# Fitting a helical minibinder to the β-sheet of LGAS_1099

A phenylalanine on the face of a β-sheet is the landmark of this site on UPF0145 protein LGAS_1099, from Lactobacillus gasseri. Valines lie around it, and a helix bearing an arginine runs alongside.

Target sequence: MTDQLLVTTTENIPNQKYEIIGEVFGVTTQSKNALRDLGAGLKSIVGGEIKAYTSMLTESRDQAINRLCENAANLGADAVVMMRFDSGSIAGDMQSVVAYGTAVKFID

Starting minibinder, 75 residues: EIRRMLRVMALLLNSTDGPSEEVAREYRRLPDGYLYLAANVAKDLARDAKDPKVKKGYQDNLRLIREILREHAAQ

Predicted complex (target, then binder):
Amino acid sequence: MTDQLLVTTTENIPNQKYEIIGEVFGVTTQSKNALRDLGAGLKSIVGGEIKAYTSMLTESRDQAINRLCENAANLGADAVVMMRFDSGSIAGDMQSVVAYGTAVKFID
Amino acid sequence: EIRRMLRVMALLLNSTDGPSEEVAREYRRLPDGYLYLAANVAKDLARDAKDPKVKKGYQDNLRLIREILREHAAQ
């Protein structure tokens, strides 16, 4: 059993024709206060705390991609093409990392 | 695309006491891809909410969104 769903930033998948299902998203949202508190703790530390902050941001992106894949699979997709990230403030207090793309179904 | 995503965010942010009948009707108009987006956001907002009433409100939104998705899958 394969659980893997291909995600690519390109429009085409070599040697694979597909139909478009539609837009798909994976979103991770965090409190700006949580991000600010981590950043405040890192002001006086070099090295290790910077890695912890970087790891938290990387985990947010990884979660957004994982959610994208789950949501695409629930739509019946075989892959996501044209994948992009976006980030922004939601309500002043919240920050989101969004992975989005086009869910596709393989044909042939 | 961005306009629909912002609309989903606005629906959730106006639903801190749980989904009103108007919000529920709006969720039912969304394509499933946007309902999954709404579920992702509602889950994170519920996780991070400190006020128990606000937390329950987001949990109620998540429950409704998942119910709608289950209804769609059964059809």

That phenylalanine is target F25, and the binder's first and third helices both rest against it. Each step below edits the parent, meaning the best design so far, and is compared with it. All structures and effects on binding come from computation, with nothing measured at the bench.

## The sheet and its borders

Step 1 is D48→N in the binder's third helix, and the predicted effect is neutral. The aspartate only grazes target T29, Q30 and S31. Asparagine settles against target M94, while binder R47 loses its hydrogen bond to the backbone of target T29. These changes may offset each other, or both may be minor. The parent stays.

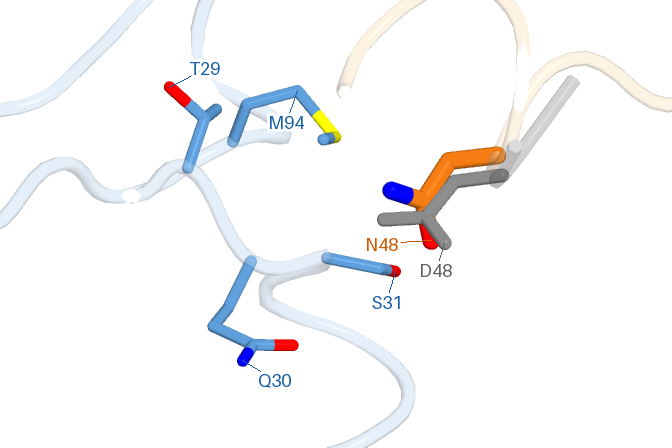
D48→N, with the old side chain in gray, the new one in orange, and target T29, Q30, S31 and M94 in blue. These views use one predicted model apiece and draw its polar contacts as dashes; the description keeps to bonds found in a majority of the models.

Step 2, M5→F/L37→F, has a negative predicted effect. In the parent, M5 of the first helix lies against target F25 and V98, and L37 of the third against target F25 and V27. The variant cannot be placed reliably. Two rigid rings may be too bulky here, though either edit could be responsible.

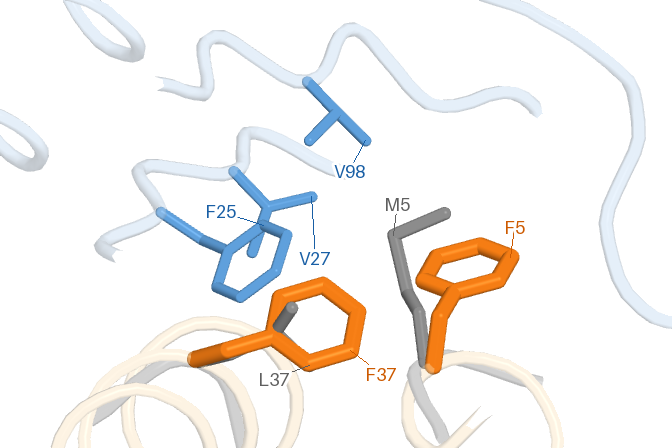
M5→F/L37→F beside target F25, V27 and V98.

For R47→L, step 3, the prediction is essentially unchanged. Leucine gives up the hydrogen bond to the backbone of target T29 and finds no lasting partner, while binder D48 gains a hydrogen bond to target S31. Together with step 1, this suggests that the arginine's bond is dispensable or easily compensated. The edit is not kept.

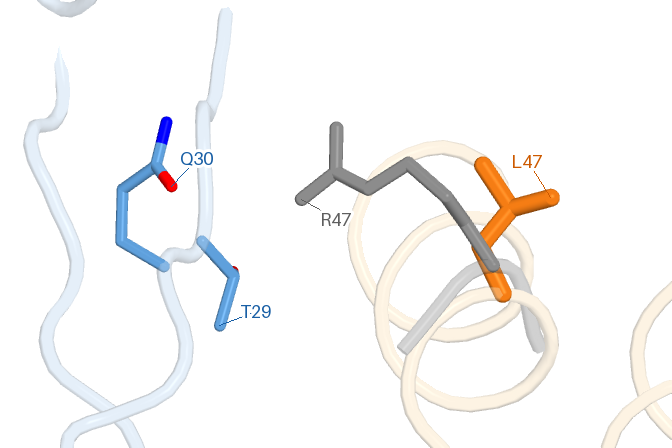
R47→L near target T29 and Q30.

Step 4 replaces two third-helix tyrosines, Y34→K/Y36→Q, and the predicted effect is negative. Binder Y34 hydrogen-bonds to target E23 and leans on both it and F25, while binder Y36 covers N71, N74 and L75 on the target helix. No dependable binding mode emerges without them. Flexible polar chains probably replace broad ring surfaces poorly, even though lysine could in principle pair with the glutamate.

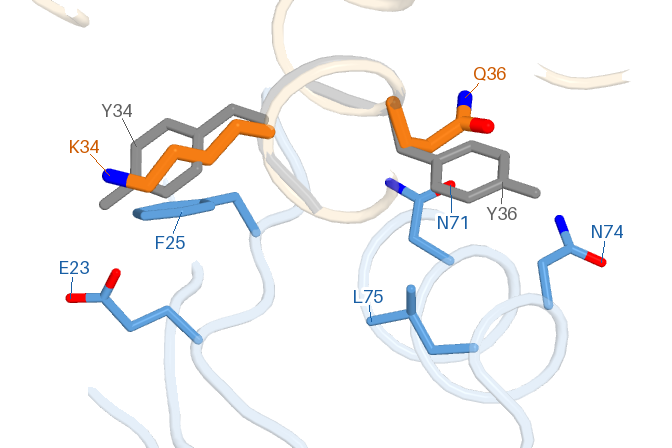
Y34→K/Y36→Q laid onto the parent's pose, with target E23, F25, N71, N74 and L75.

## Along the binder's first helix

Step 5 puts E1→W at the binder's N-terminus, with a neutral predicted effect. The glutamate only brushes target E23 and F25, whereas tryptophan lies against target F25 and Y100. Added contact at a presumably mobile chain end may be worth little, and the starting design remains the parent.

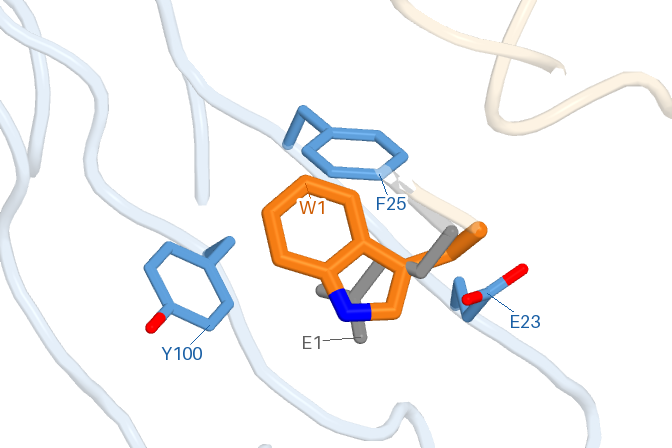
E1→W with target E23, F25 and Y100.

Step 6 is L6→R, and its predicted effect is strongly positive. The leucine has no consistent contact with the target, but arginine reaches target D86 and forms a salt bridge. Binder I2 also comes to rest on target Y100. The long cationic side chain likely turns an idle position into an anchor beside the hydrophobic patch. This variant becomes the parent.

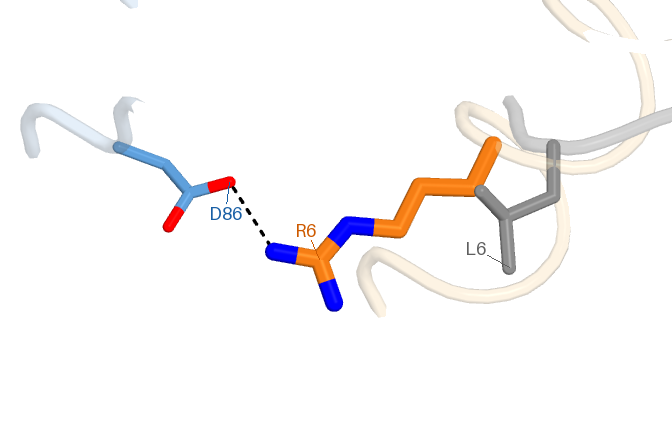
L6→R and target D86.

## The target helix and the middle of the sheet

The predicted effect of step 7, Y36→T/N40→D, is strongly negative. Binder N40 hydrogen-bonds to target N71 and the backbone of target V27, and sits against target V27 and R67. Aspartate lacks the amide's hydrogen-bond donor, and threonine offers the target helix much less surface than tyrosine. Either loss could explain why the variant has no trustworthy placement.

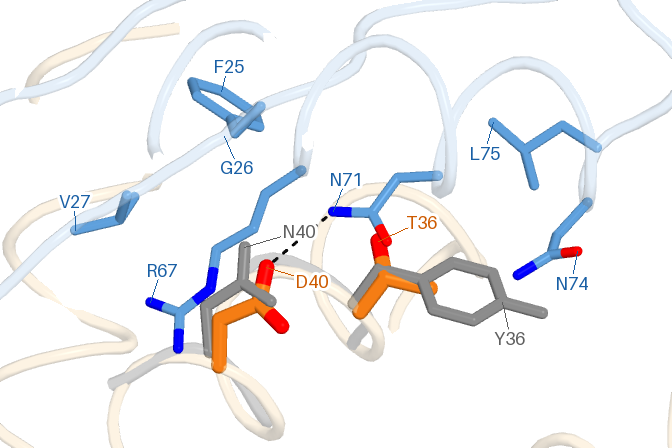
Y36→T/N40→D among target V27, R67, N71, N74 and L75.

Step 8 tries L37→R, with a large negative predicted effect. Leucine covers target F25 and V27. With arginine the binder adopts a different pose, in which the new side chain hydrogen-bonds to the backbone of target E23 and touches target L75. The cost of burying a charge on a nonpolar patch plausibly drives the shift.

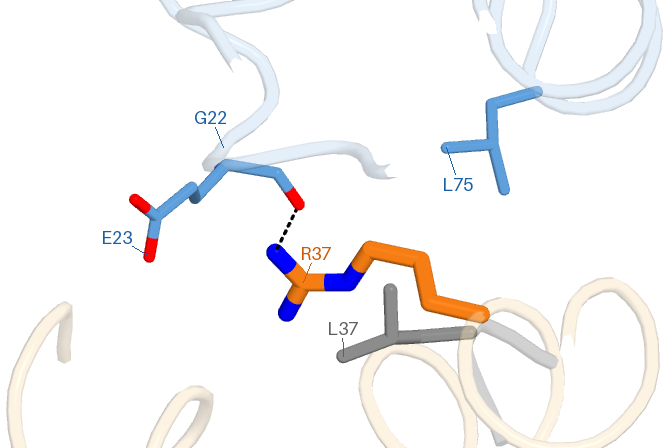
L37→R with target G22, E23 and L75, the old binder laid onto the new pose.

In step 9, M5→Q, the predicted effect is strongly negative. Methionine's contacts with target F25 and V98 give way to an uncertain binding mode. Glutamine is about as long as methionine, so polarity is the likely problem: its amide would shed water without finding hydrogen-bond partners on those side chains.

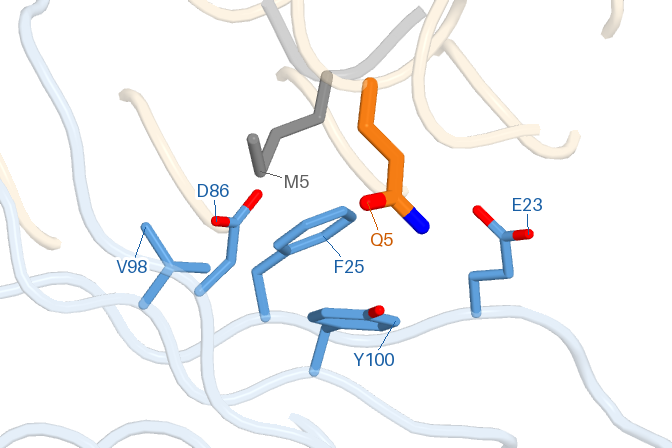
M5→Q surrounded by target E23, F25, D86, V98 and Y100.

Step 10 combines R6→H/R47→K, and the predicted effect is negative. The salt bridge to target D86 and the hydrogen bond to the backbone of target T29 both disappear, and neither replacement holds a contact. Since binder position 47 tolerates leucine in step 3, the salt bridge is the likelier cause, although this pair does not isolate it.

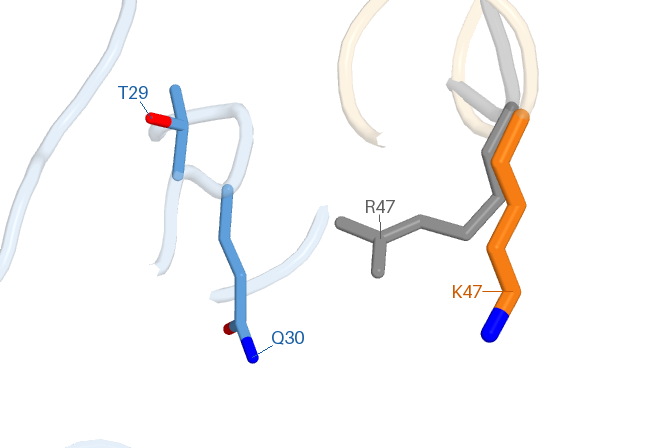
The R47→K edit near target T29 and Q30.

## Around target I90 and E23

Step 11 shortens a first-helix side chain, L13→A, for a positive predicted effect. In the parent, leucine presses on target I90 and A91, which alanine scarcely reaches. The contacts alone do not explain the gain. Less crowding or alanine's strong helix preference might contribute. The edit joins L6→R in the parent.

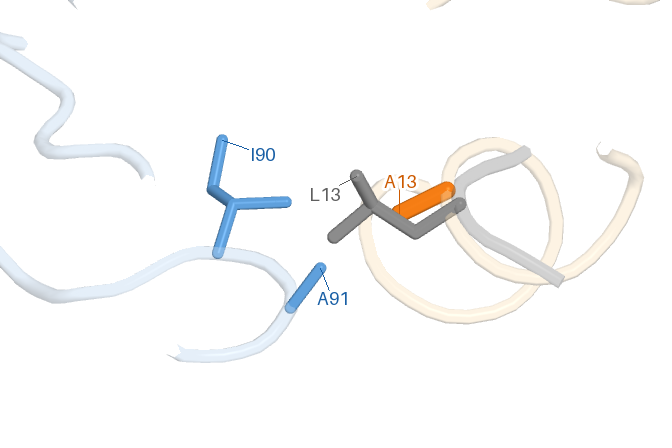
L13→A opposite target I90 and A91.

Y34→W, step 12, has a strongly negative predicted effect. Like tyrosine, tryptophan hydrogen-bonds to target E23 and lies against target E23 and F25, so the contacts offer no explanation. The larger ring may fit less comfortably, since keeping the same partners does not guarantee equally good geometry.

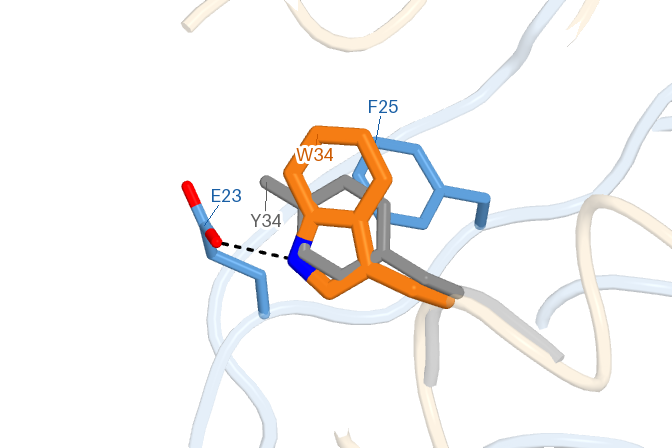
Y34→W beside target E23 and F25.

Step 13 makes M9→T in the first helix, and the predicted effect is negative by a wide margin. Methionine reaches target I90, while the threonine variant has no well-defined position on the target. A short, polar, β-branched residue probably fails to span the gap and may also weaken the helix.

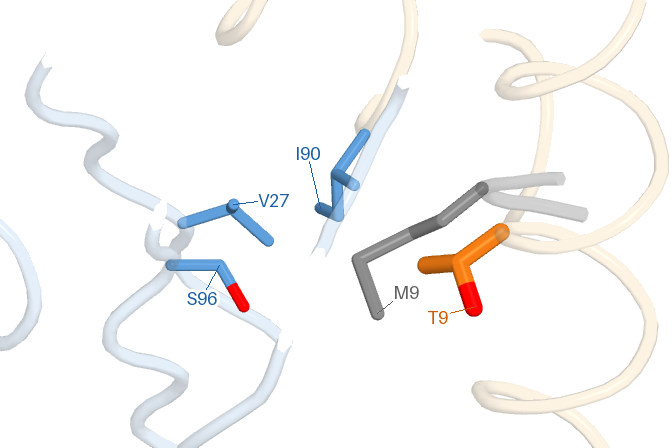
M9→T with target V27, I90 and S96.

## The strand at target T29 and the binder's periphery

Step 14 pairs E1→S/D48→L, and the predicted effect is positive. Where glutamate barely meets target E23, binder S1 makes a backbone hydrogen bond to it. In this parent, D48 hydrogen-bonds to the backbone of target S31 and touches target M94. Leucine trades that bond for packing across target T29, Q30 and M94, and binder A13 now rests on target I90. Better nonpolar coverage is a plausible reason, but neither edit is tested alone. Both are carried forward.

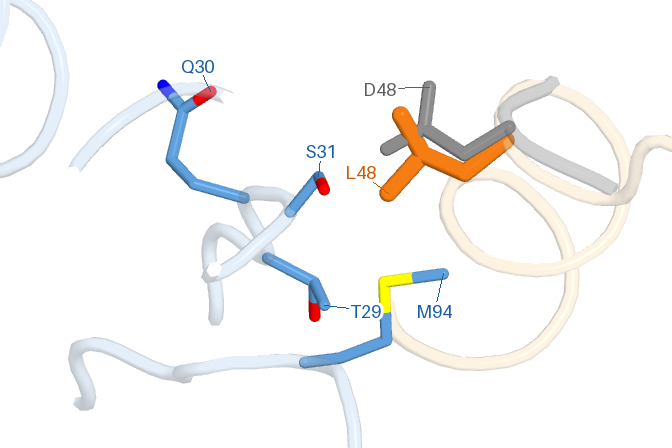
The D48→L edit with target T29, Q30, S31 and M94.

Step 15, E21→A in the binder's second helix, has no appreciable predicted effect. Neither residue keeps any contact with the target, as expected of a position away from the interface. The parent retains its glutamate.

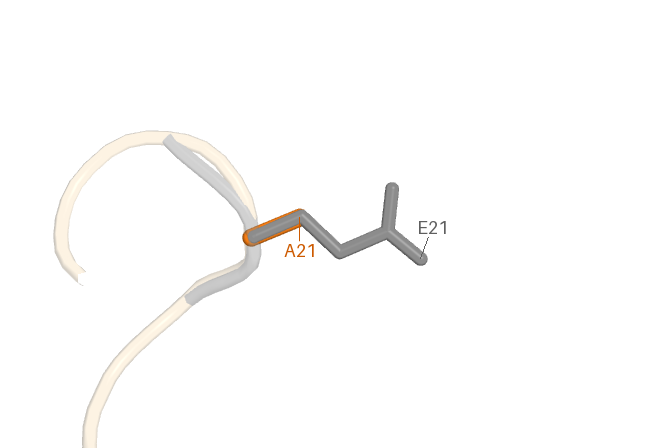
E21→A, with no target residue close enough to be drawn.

Step 16 is D44→T in the third helix, with a strongly negative predicted effect. The aspartate forms a salt bridge with target R67, lies against target T29 and hydrogen-bonds to its backbone. The variant yields no convincing complex, probably because an uncharged hydroxyl cannot serve both partners as a carboxylate does.

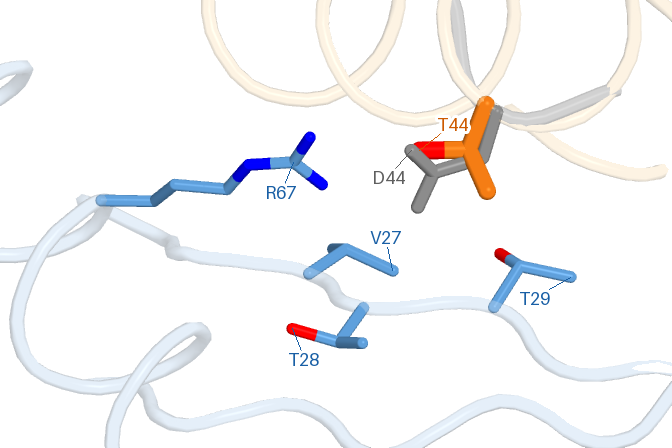
D44→T laid onto the parent's pose, with target V27, T28, T29 and R67.

## The interface as a whole

The best design overall is the one from step 14, which carries E1→S/L6→R/L13→A/D48→L. Its predicted binding is far better than that of the start, and its interface is modelled with confidence.

Final sequence: SIRRMRRVMALLANSTDGPSEEVAREYRRLPDGYLYLAANVAKDLARLAKDPKVKKGYQDNLRLIREILREHAAQ

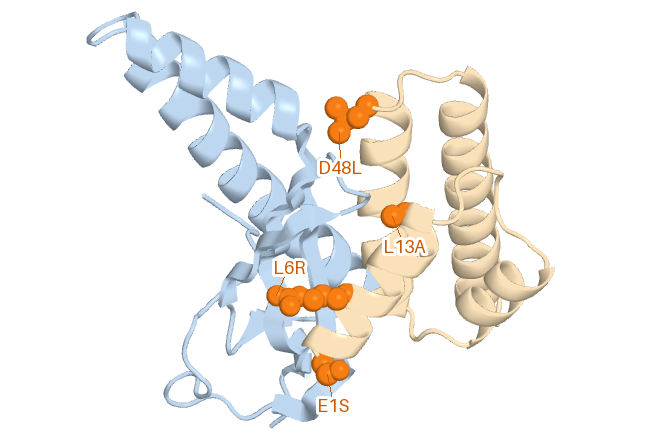
The whole final complex, with the target pale blue, the binder pale orange and the side chains that differ from the start as orange spheres.

The predictions favor a nonpolar core of binder M5, M9 and L37 over target F25, V27, I90 and V98. Around it, they favor charges with specific partners: binder R6 for target D86, and binder D44 for target R67. Tyrosine is preferred to tryptophan at binder position 34. Binder Y36 and N40 look worth keeping against the target helix, although that evidence comes only from paired edits.

At the margins, the predictions favor a small alanine at binder position 13, and serine at 1 together with leucine at 48. Binder positions 21 and 47 appear more forgiving. The changes to avoid are polar or charged residues in the core, phenylalanines at binder positions 5 and 37 together, and the loss of either salt bridge.